The target is a ProQ/FINO family protein from an unclassified Ensifer.

Target sequence: MRDRPSPTRAFKGSSGQVLAREKDVSRGAAINELLTRRIAVLPANVGDPIQPFALGLWKEIRCLLKPELSVSTLRKATGCYVYSRGYQLAMAQPGSVRYDINGLPVETVSDNDRLSAQIIHARLRTGSTRKTP

Starting minibinder sequence: QKISSEEMKRRLREFERELREFLEGNPDDAEELIEFIIRFHDLYRQFFMYVDDDDDEELDELFDSFLRSEIFDDLQRKAAKALN

Here is the predicted structure of the unmutated complex.
């Protein structure tokens, strides 16, 4: 599984990690609370890196849903995290990497997806004052 | 506001049709290209936030397929070119 070039080599000269703030930790905890076990890709503490999800990771996360809870609840918690300013900023960084459910790097974020994240992050920053708590 | 799985599929399929027609014109206007990217991500956020049907894995597959599609790649690539 680890026979591809090391993602850490691609990131050696980059300080592009985005570190979790209180809100990012809270959003990650909201996902973990719904699962039969915690997943390492989510930030546990302030200062942990926000790690972009591998493509298709939703399916693996869904498999961990507590059997008494609904998929729509997990989908909403996941959407809140993925469409957060911190997550999109992490996606947007030069040299950003996608991580598997265990928090291990699996591939770089494509240039195309990085551009989209830049666009979405810019929108989230200007639109964040529209939503009332 | 709840959205049924069927309504979400309809919205995605209609978005894809509009995007296909738009891209056939070989567009190069950055604002229009970026708007389509924003519109897609609004749909995907709706899929996460407002769809409450637990039993429709086809919807998951439709979004995953679109994210990997040549049409979405073409949109993103044209947007990148237009911003240079």
């Amino acid at each position: 599984m680890r026979d591809r070039p090391s993602p850490t080599r691609a990131f050696k000269g980059s300080s592009g990690q985005v570190l979790a703030r209180e809100k990012d930790v809270s959003r990650g905890a909201a996902i973990n609370e719904l699962l039969t076990r915690r997943i390492a890709v989510l930030p546990a503490n302030v200062g942990d890196p926000i790690q972009p999800f591998a493509l298709g990771l939703w399916k693996e996360i869904r498999c961990l849903l507590k059997p008494e809870l609904s998929v729509s609840t997990l989908r909403k918690a996941t959407g809140c995290y993925v469409y957060s300013r911190g997550y999109q900023l992490a996606m947007a960084q030069p040299g950003s990497v996608r991580y598997d459910i265990n928090g291990l790097p699996v591939e770089t974020v494509s240039d195309n997806d990085r551009l989209s994240a830049q666009i979405i992050h810019a929108r989230l920053r200007t639109g964040s004052t529209r939503k009332t708590p | 506001q709840k959205i049924s799985s069927e309504e979400m599929k309809r919205r995605l399929r209609e978005f894809e049709r509009e995007l296909r027609e738009f891209l056939e014109g070989n567009p190069d206007d950055a604002e229009e290209l970026i708007e389509f990217i924003i519109r897609f991500h609004d749909l995907y956020r709706q899929f996460f936030m407002y769809v409450d049907d637990d039993d429709d894995e086809e919807l998951d597959e439709l979004f995953d397929s679109f994210l990997r599609s040549e049409i979405f790649d073409d949109l993103q690539r044209k947007a990148a070119k237009a911003l240079n």

All structures and binding changes described here are computed predictions, not laboratory measurements.

## Variant 1: V51E/A79Y

V51E/A79Y produces much weaker predicted binding than the starting design, which serves as the baseline. In the binder's loop, V51 only grazes target S72 and R75, whereas E51 forms a salt bridge with target K76. On helix 4, tyrosine extends alanine's marginal contact into packing against target L115 and I119. Binder Y50 also gains target R75, but F47 loses it, and M49 leaves target G79 and C80. This disturbance of helix 2 may outweigh the gains, although neither replacement can be blamed alone.

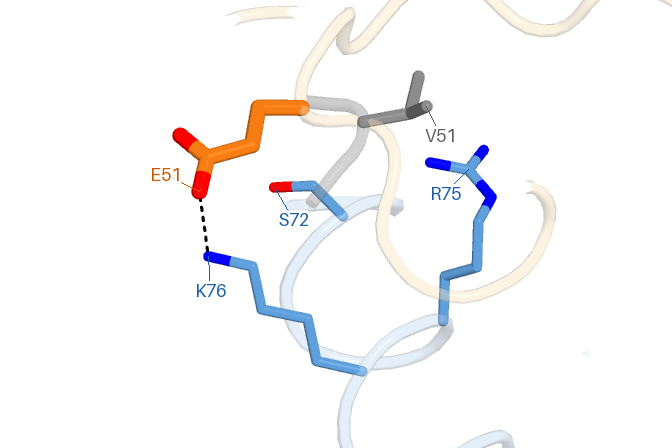
V51E beside target S72, R75 and K76, with the old side chain gray, the new one orange and target residues blue. Dashes in these pictures mark polar contacts in a single prediction; the text counts only contacts that most of the models share.

## Variant 2: M49R/R68E

Predicted engagement of the target wanes with M49R/R68E. At the end of binder helix 2, M49 lies against target K76, G79 and C80, while arginine merely brushes K76. On helix 3, glutamate gives up R68's faint contact with target L55 and G56. A plausible cause is the exchange of a flexible nonpolar side chain for a positive one beside a lysine.

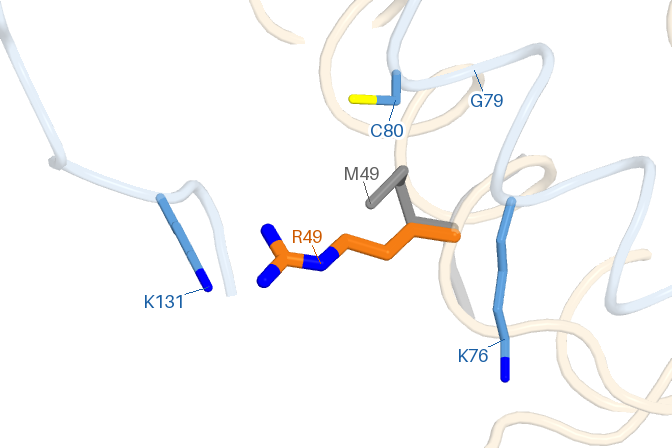
M49R with target K76, G79, C80 and K131.

## Variant 3: D52G

D52G appears inconsequential for predicted binding and is not kept. Both aspartate and glycine sit at the fringe of the interface, near target S72. Binder D54 loses contacts with target R62, S70 and V71, while binder R68 settles against target L55. The loop seems to tolerate some rearrangement.

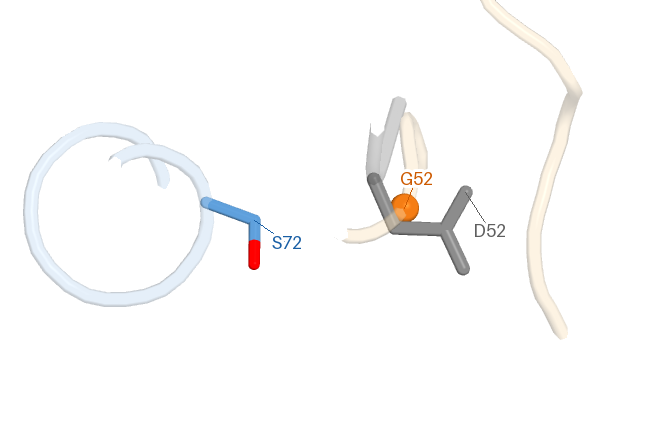
D52G near target S72.

## Variant 4: E57S/D73N

E57S/D73N outperforms the baseline in predicted binding and takes its place. On binder helix 3, position 57 only skims target R62 before and after. On helix 4, D73's hydrogen bond to target N112 fades to a slight contact with asparagine. Both replacements remove negative charge, but the contacts do not explain the improvement.

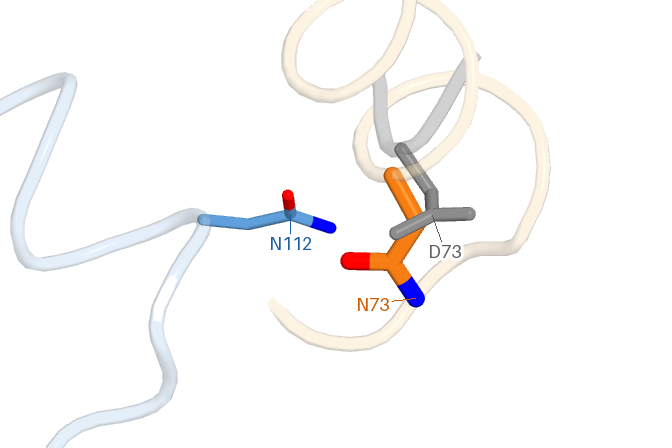
D73N beside target N112.

## Variant 5: D52H/Q76V

Compared with the baseline, D52H/Q76V is predicted to bind equivalently and is set aside. Binder position 52 stays peripheral. On helix 4, Q76 hydrogen-bonds to target D113, S116 and the N112 backbone; valine cannot, and instead rests against target N112 and L115. Binder D56 gains salt bridges to target R62 and R75 as binder D60 loses its bonds to target W58 and R62, so gains and losses may cancel.

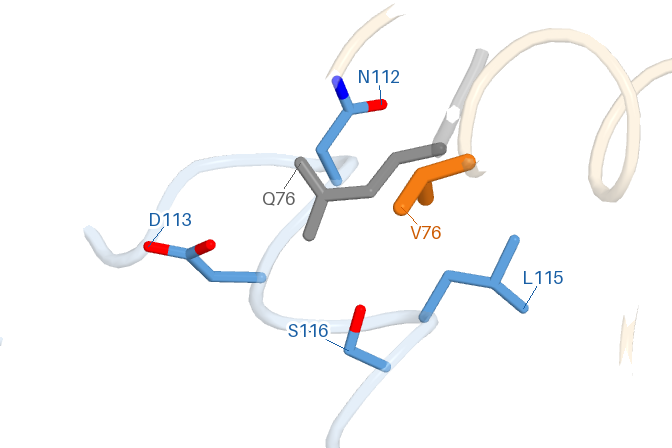
Q76V with target N112, D113, L115 and S116.

## Variant 6: D56W/R68F

What D56W/R68F produces is weaker modelled binding. In the binder's loop, tryptophan lies against target R62 and V71, where aspartate made little contact. Binder F68 still meets target L55 but lacks arginine's hydrogen bond to its backbone. Binder D60 also loses salt bridges to target R62 and R75, suggesting that aromatic bulk is a poor substitute for charge pairing on this basic surface.

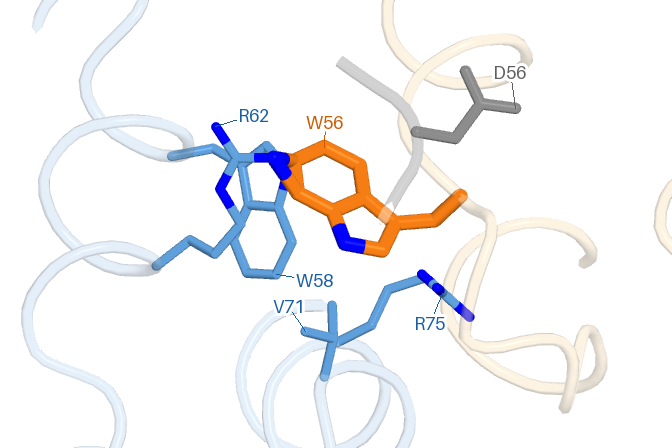
D56W among target W58, R62, V71 and R75.

## Variant 7: I34V/Y44N

Computed engagement persists essentially unchanged with I34V/Y44N, and the baseline stands. On binder helix 2, the shorter valine preserves I34's contact with target I119. N44 stays against target Y83, as tyrosine did, and adds a hydrogen bond to it, although binder F48 loses touch with that residue. An aromatic ring at position 44 seems dispensable.

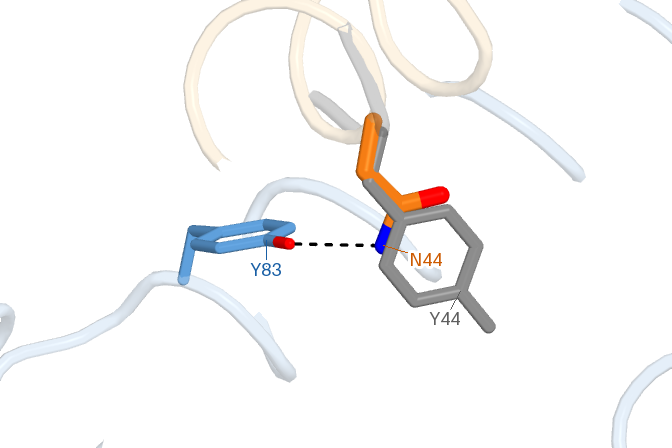
Y44N beside target Y83.

## Variant 8: I38Y

I38Y appears detrimental to predicted binding. On binder helix 2, I38 contacts target I119 and R123, but tyrosine retains only R123. A new salt bridge from binder E35 to R123 accompanies the loss of bonds from binder D60 to target R62 and from binder Q76 to target D113. The large ring probably fits poorly here and unsettles more distant contacts.

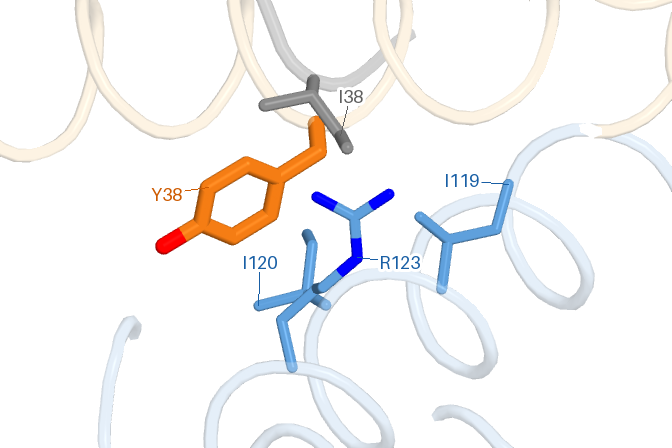
I38Y with target I119, I120 and R123.

## Variant 9: D64L/N73D

D64L/N73D matches the baseline in predicted binding and is not adopted. On binder helix 3, leucine trades D64's hydrogen bond to the target G56 backbone for simple packing. Restoring binder D73 restores its hydrogen bond to target N112. The changes may offset each other, or both may matter little.

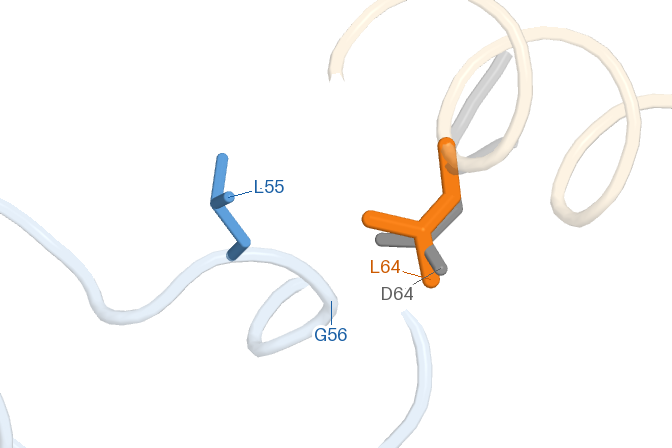
D64L near target L55 and G56.

## Variant 10: E61D

Judged against the baseline, E61D has better predicted binding and is carried forward with E57S/D73N. Both acids at this helix 3 position form a salt bridge with target K59. Aspartate, shorter by one methylene group, may hold the pair with less conformational freedom, but the contacts themselves show no difference.

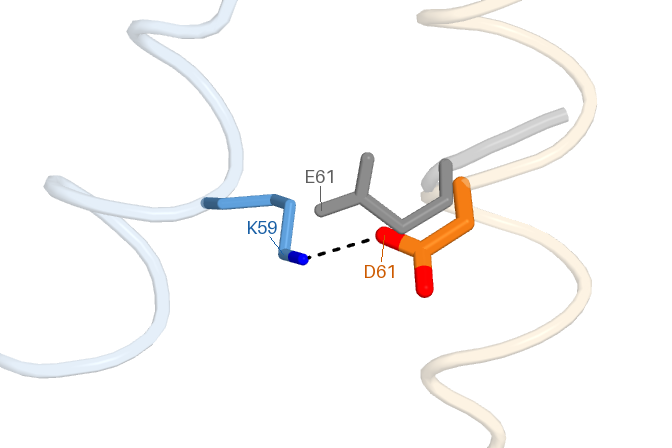
E61D beside target K59.

## Variant 11: D54F/R68H

D54F/R68H yields far weaker computed binding. In the binder's loop, D54 nestles against target S70 and V71 and hydrogen-bonds to the V71 backbone. A phenyl ring cannot make that bond and only grazes target R62 and V71. Binder H68 stays against target L55 but loses arginine's bond to its backbone. Losing these anchors probably accounts for the decline, despite new bonds from binder D55 and N73 to target R62 and N112, respectively.

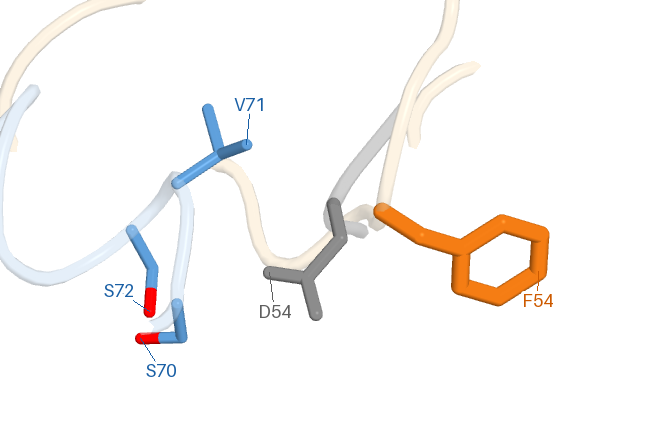
D54F with target S70, V71 and S72.

## Variant 12: I37V/Q76I

Modelled engagement falls sharply with I37V/Q76I. On binder helix 2, valine keeps I37's contact with target I119 but not S116. Isoleucine exchanges binder Q76's hydrogen bonds for packing against target N112 and L115, and binder F47 and F48 lose target W58. Because valine at position 76 is tolerated in variant 5, the missing hydrogen bonds alone are an unlikely explanation. The shorter residue 37, the bulkier isoleucine or their combination may be responsible.

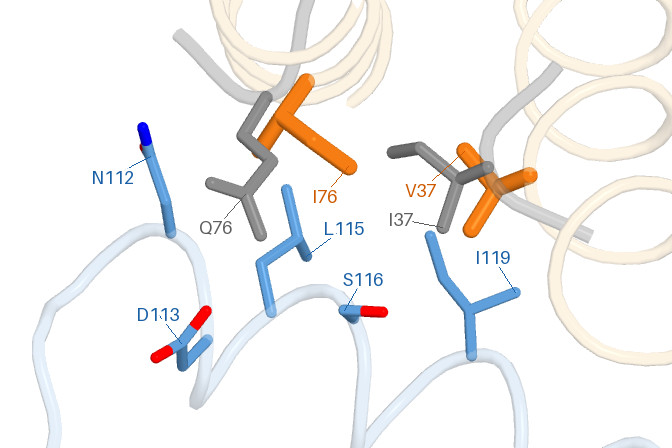
Q76I and I37V with target N112, D113, L115, S116 and I119.

## Variant 13: Y44Q/Q76R

Y44Q/Q76R appears beneficial to predicted binding, and both replacements join the baseline. Binder R76 preserves glutamine's hydrogen bonds to target S116 and the N112 backbone, while turning the bond with target D113 into a salt bridge. Binder Q44 remains against target Y83. Nearby, binder E35, I38 and H41 gain contacts with target R123, I120 and Q88, respectively, though H41 loses its hydrogen bond to Y83. The charge pairing with D113 is an attractive explanation, but its effect is not isolated.

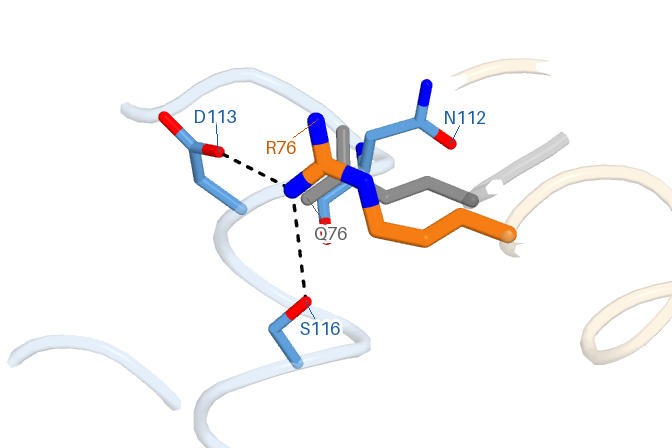
Q76R with target N112, D113 and S116.

## Variant 14: I38L/Q44A

I38L/Q44A underperforms the baseline in predicted binding by a wide margin. Leucine keeps binder I38's contacts with target I119 and R123 but loses I120, while alanine, like Q44, meets target Y83. Binder E35 and H41 also lose their links to target R123 and Q88. Altered branching at 38 together with a small residue at 44 may seat helix 2 less well.

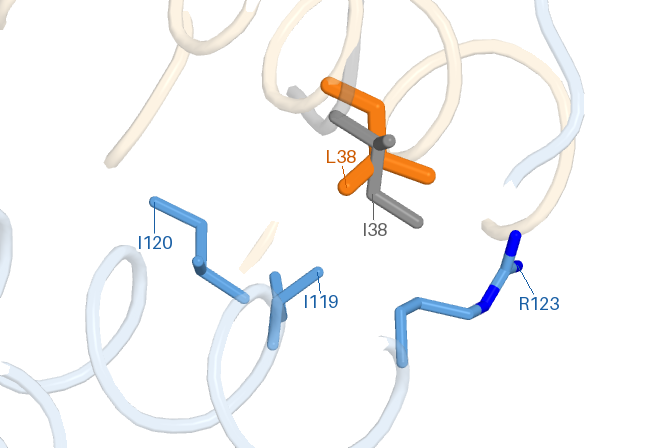
I38L with target I119, I120 and R123.

## Variant 15: R68Y

Set against the baseline, R68Y has equivalent predicted binding and is not retained. Binder R68 now only skims target L55, whereas tyrosine hydrogen-bonds to target D113. That acid already pairs with binder R76, so another partner may add little.

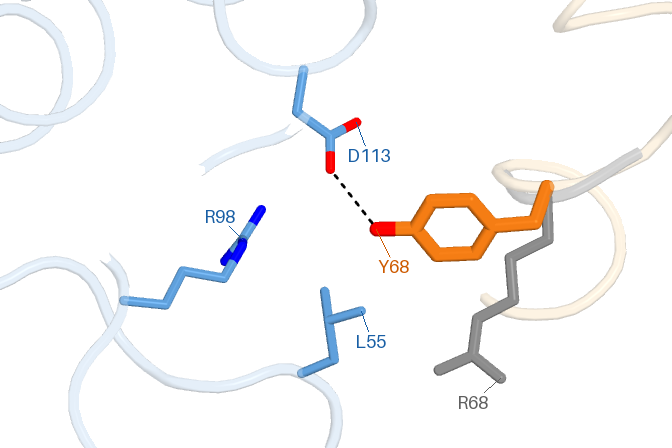
R68Y near target L55, R98 and D113.

## Variant 16: F48Q/A80I

F48Q/A80I leaves computed binding about the same, so the baseline holds. On binder helix 2, F48 spans target W58, R75, T78, G79 and Y83, of which glutamine keeps R75 and Y83. On helix 4, isoleucine reaches target D111 and L115, where alanine scarcely made contact. That packing, and new hydrogen bonds from binder H41 to target Y83 and S116, may compensate for the missing ring.

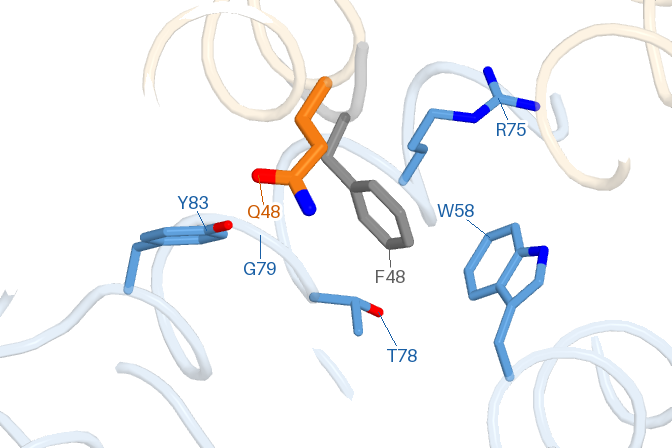
F48Q among target W58, R75, T78, G79 and Y83.

## Variant 17: I38A/D53E

Predicted engagement holds steady with I38A/D53E, which is not kept. Binder A38 retains target R123 but gives up I119 and I120, and loop position 53 loses its backbone hydrogen bond to target R75. Binder H41 again gains bonds to target Y83 and S116. Tolerance of alanine suggests that the earlier declines with tyrosine and leucine involve poor fit, or the accompanying Q44A in leucine's case, more than lost packing.

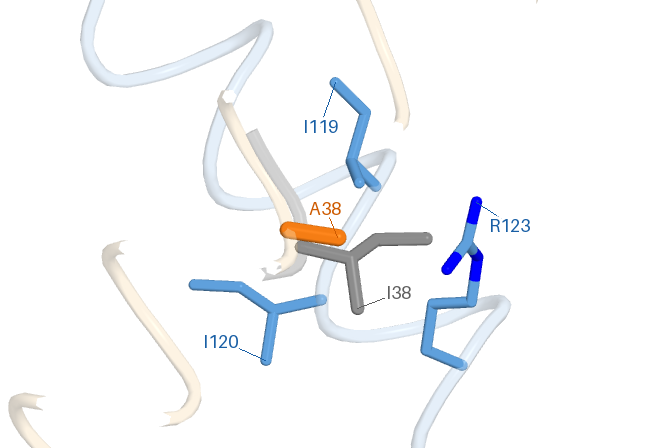
I38A with target I119, I120 and R123.

## Variant 18: F48I

F48I appears neutral for modelled binding and is not adopted. Isoleucine keeps phenylalanine's contacts with target R75, G79 and Y83 but loses W58 and T78. The binder shifts on the target, bringing its K2 near the like-charged target K76 and breaking its E35 salt bridge to target R123. New hydrogen bonds from binder H41 to target Y83 and S116 may balance these costs.

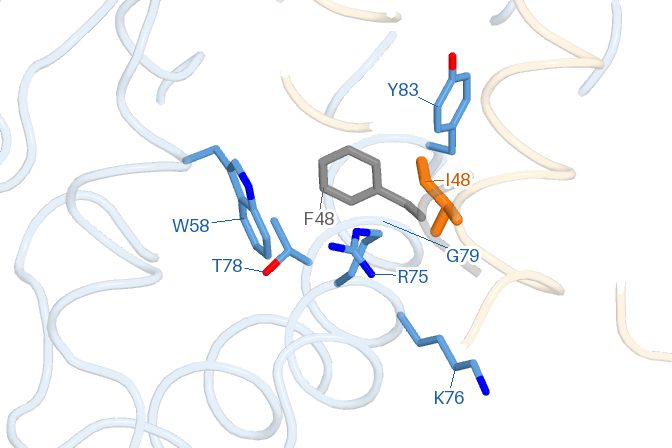
F48I among target W58, R75, K76, T78, G79 and Y83.

## Variant 19: Q44H/D60N

Q44H/D60N matches the baseline in predicted binding and does not displace it. Histidine adds a hydrogen bond to binder Q44's existing contact with target Y83. On helix 3, neutral asparagine forfeits D60's salt bridge with target K59 and most of its contact with target W58. Binder D61 and D64 also pair with K59 in the baseline, which may make this acid expendable.

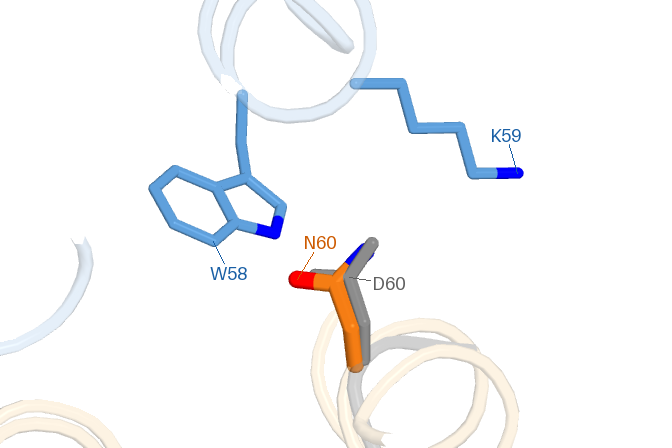
D60N beside target W58 and K59.

## The final design and the target's preferences

The best design is variant 13, which carries Y44Q/E57S/E61D/D73N/Q76R relative to the start. It is predicted to bind far better than the starting design, and its interface is modelled with confidence.

Final sequence: QKISSEEMKRRLREFERELREFLEGNPDDAEELIEFIIRFHDLQRQFFMYVDDDDDSELDDLFDSFLRSEIFNDLRRKAAKALN

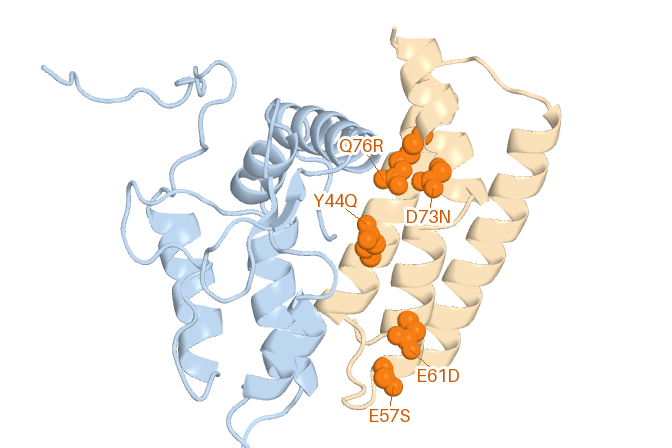
The final complex, with the target pale blue, the binder pale orange and side chains that differ from the start shown as orange spheres.

The predictions favor a largely nonpolar face on binder helix 2, with I34, I37 and I38 against the target helix around I119, and F47, F48 and M49 against the target stretch from R75 to Y83. Isoleucine is the safest choice at binder positions 37 and 38, and methionine at 49. Variants containing V37, Y38, L38 or R49 fare worse, although only Y38 is tested alone and A38 is tolerated. Binder position 44 accepts asparagine, glutamine or histidine beside target Y83, and position 48 need not be aromatic.

Around this face, the predictions favor complementary polar groups. An acidic binder loop suits the basic surface of target R62, R75 and K76, with binder D54 bonding to the backbone of target V71 and S72. Opposite target K59, binder position 61 does better with aspartate than glutamate. At binder position 76, the best design uses a long, positive side chain that reaches target N112, D113 and S116 together. Aromatic residues at binder positions 54 and 56, each tested with a replacement at 68, are best avoided, as is V51E/A79Y, whose added contacts come at the expense of those on helix 2.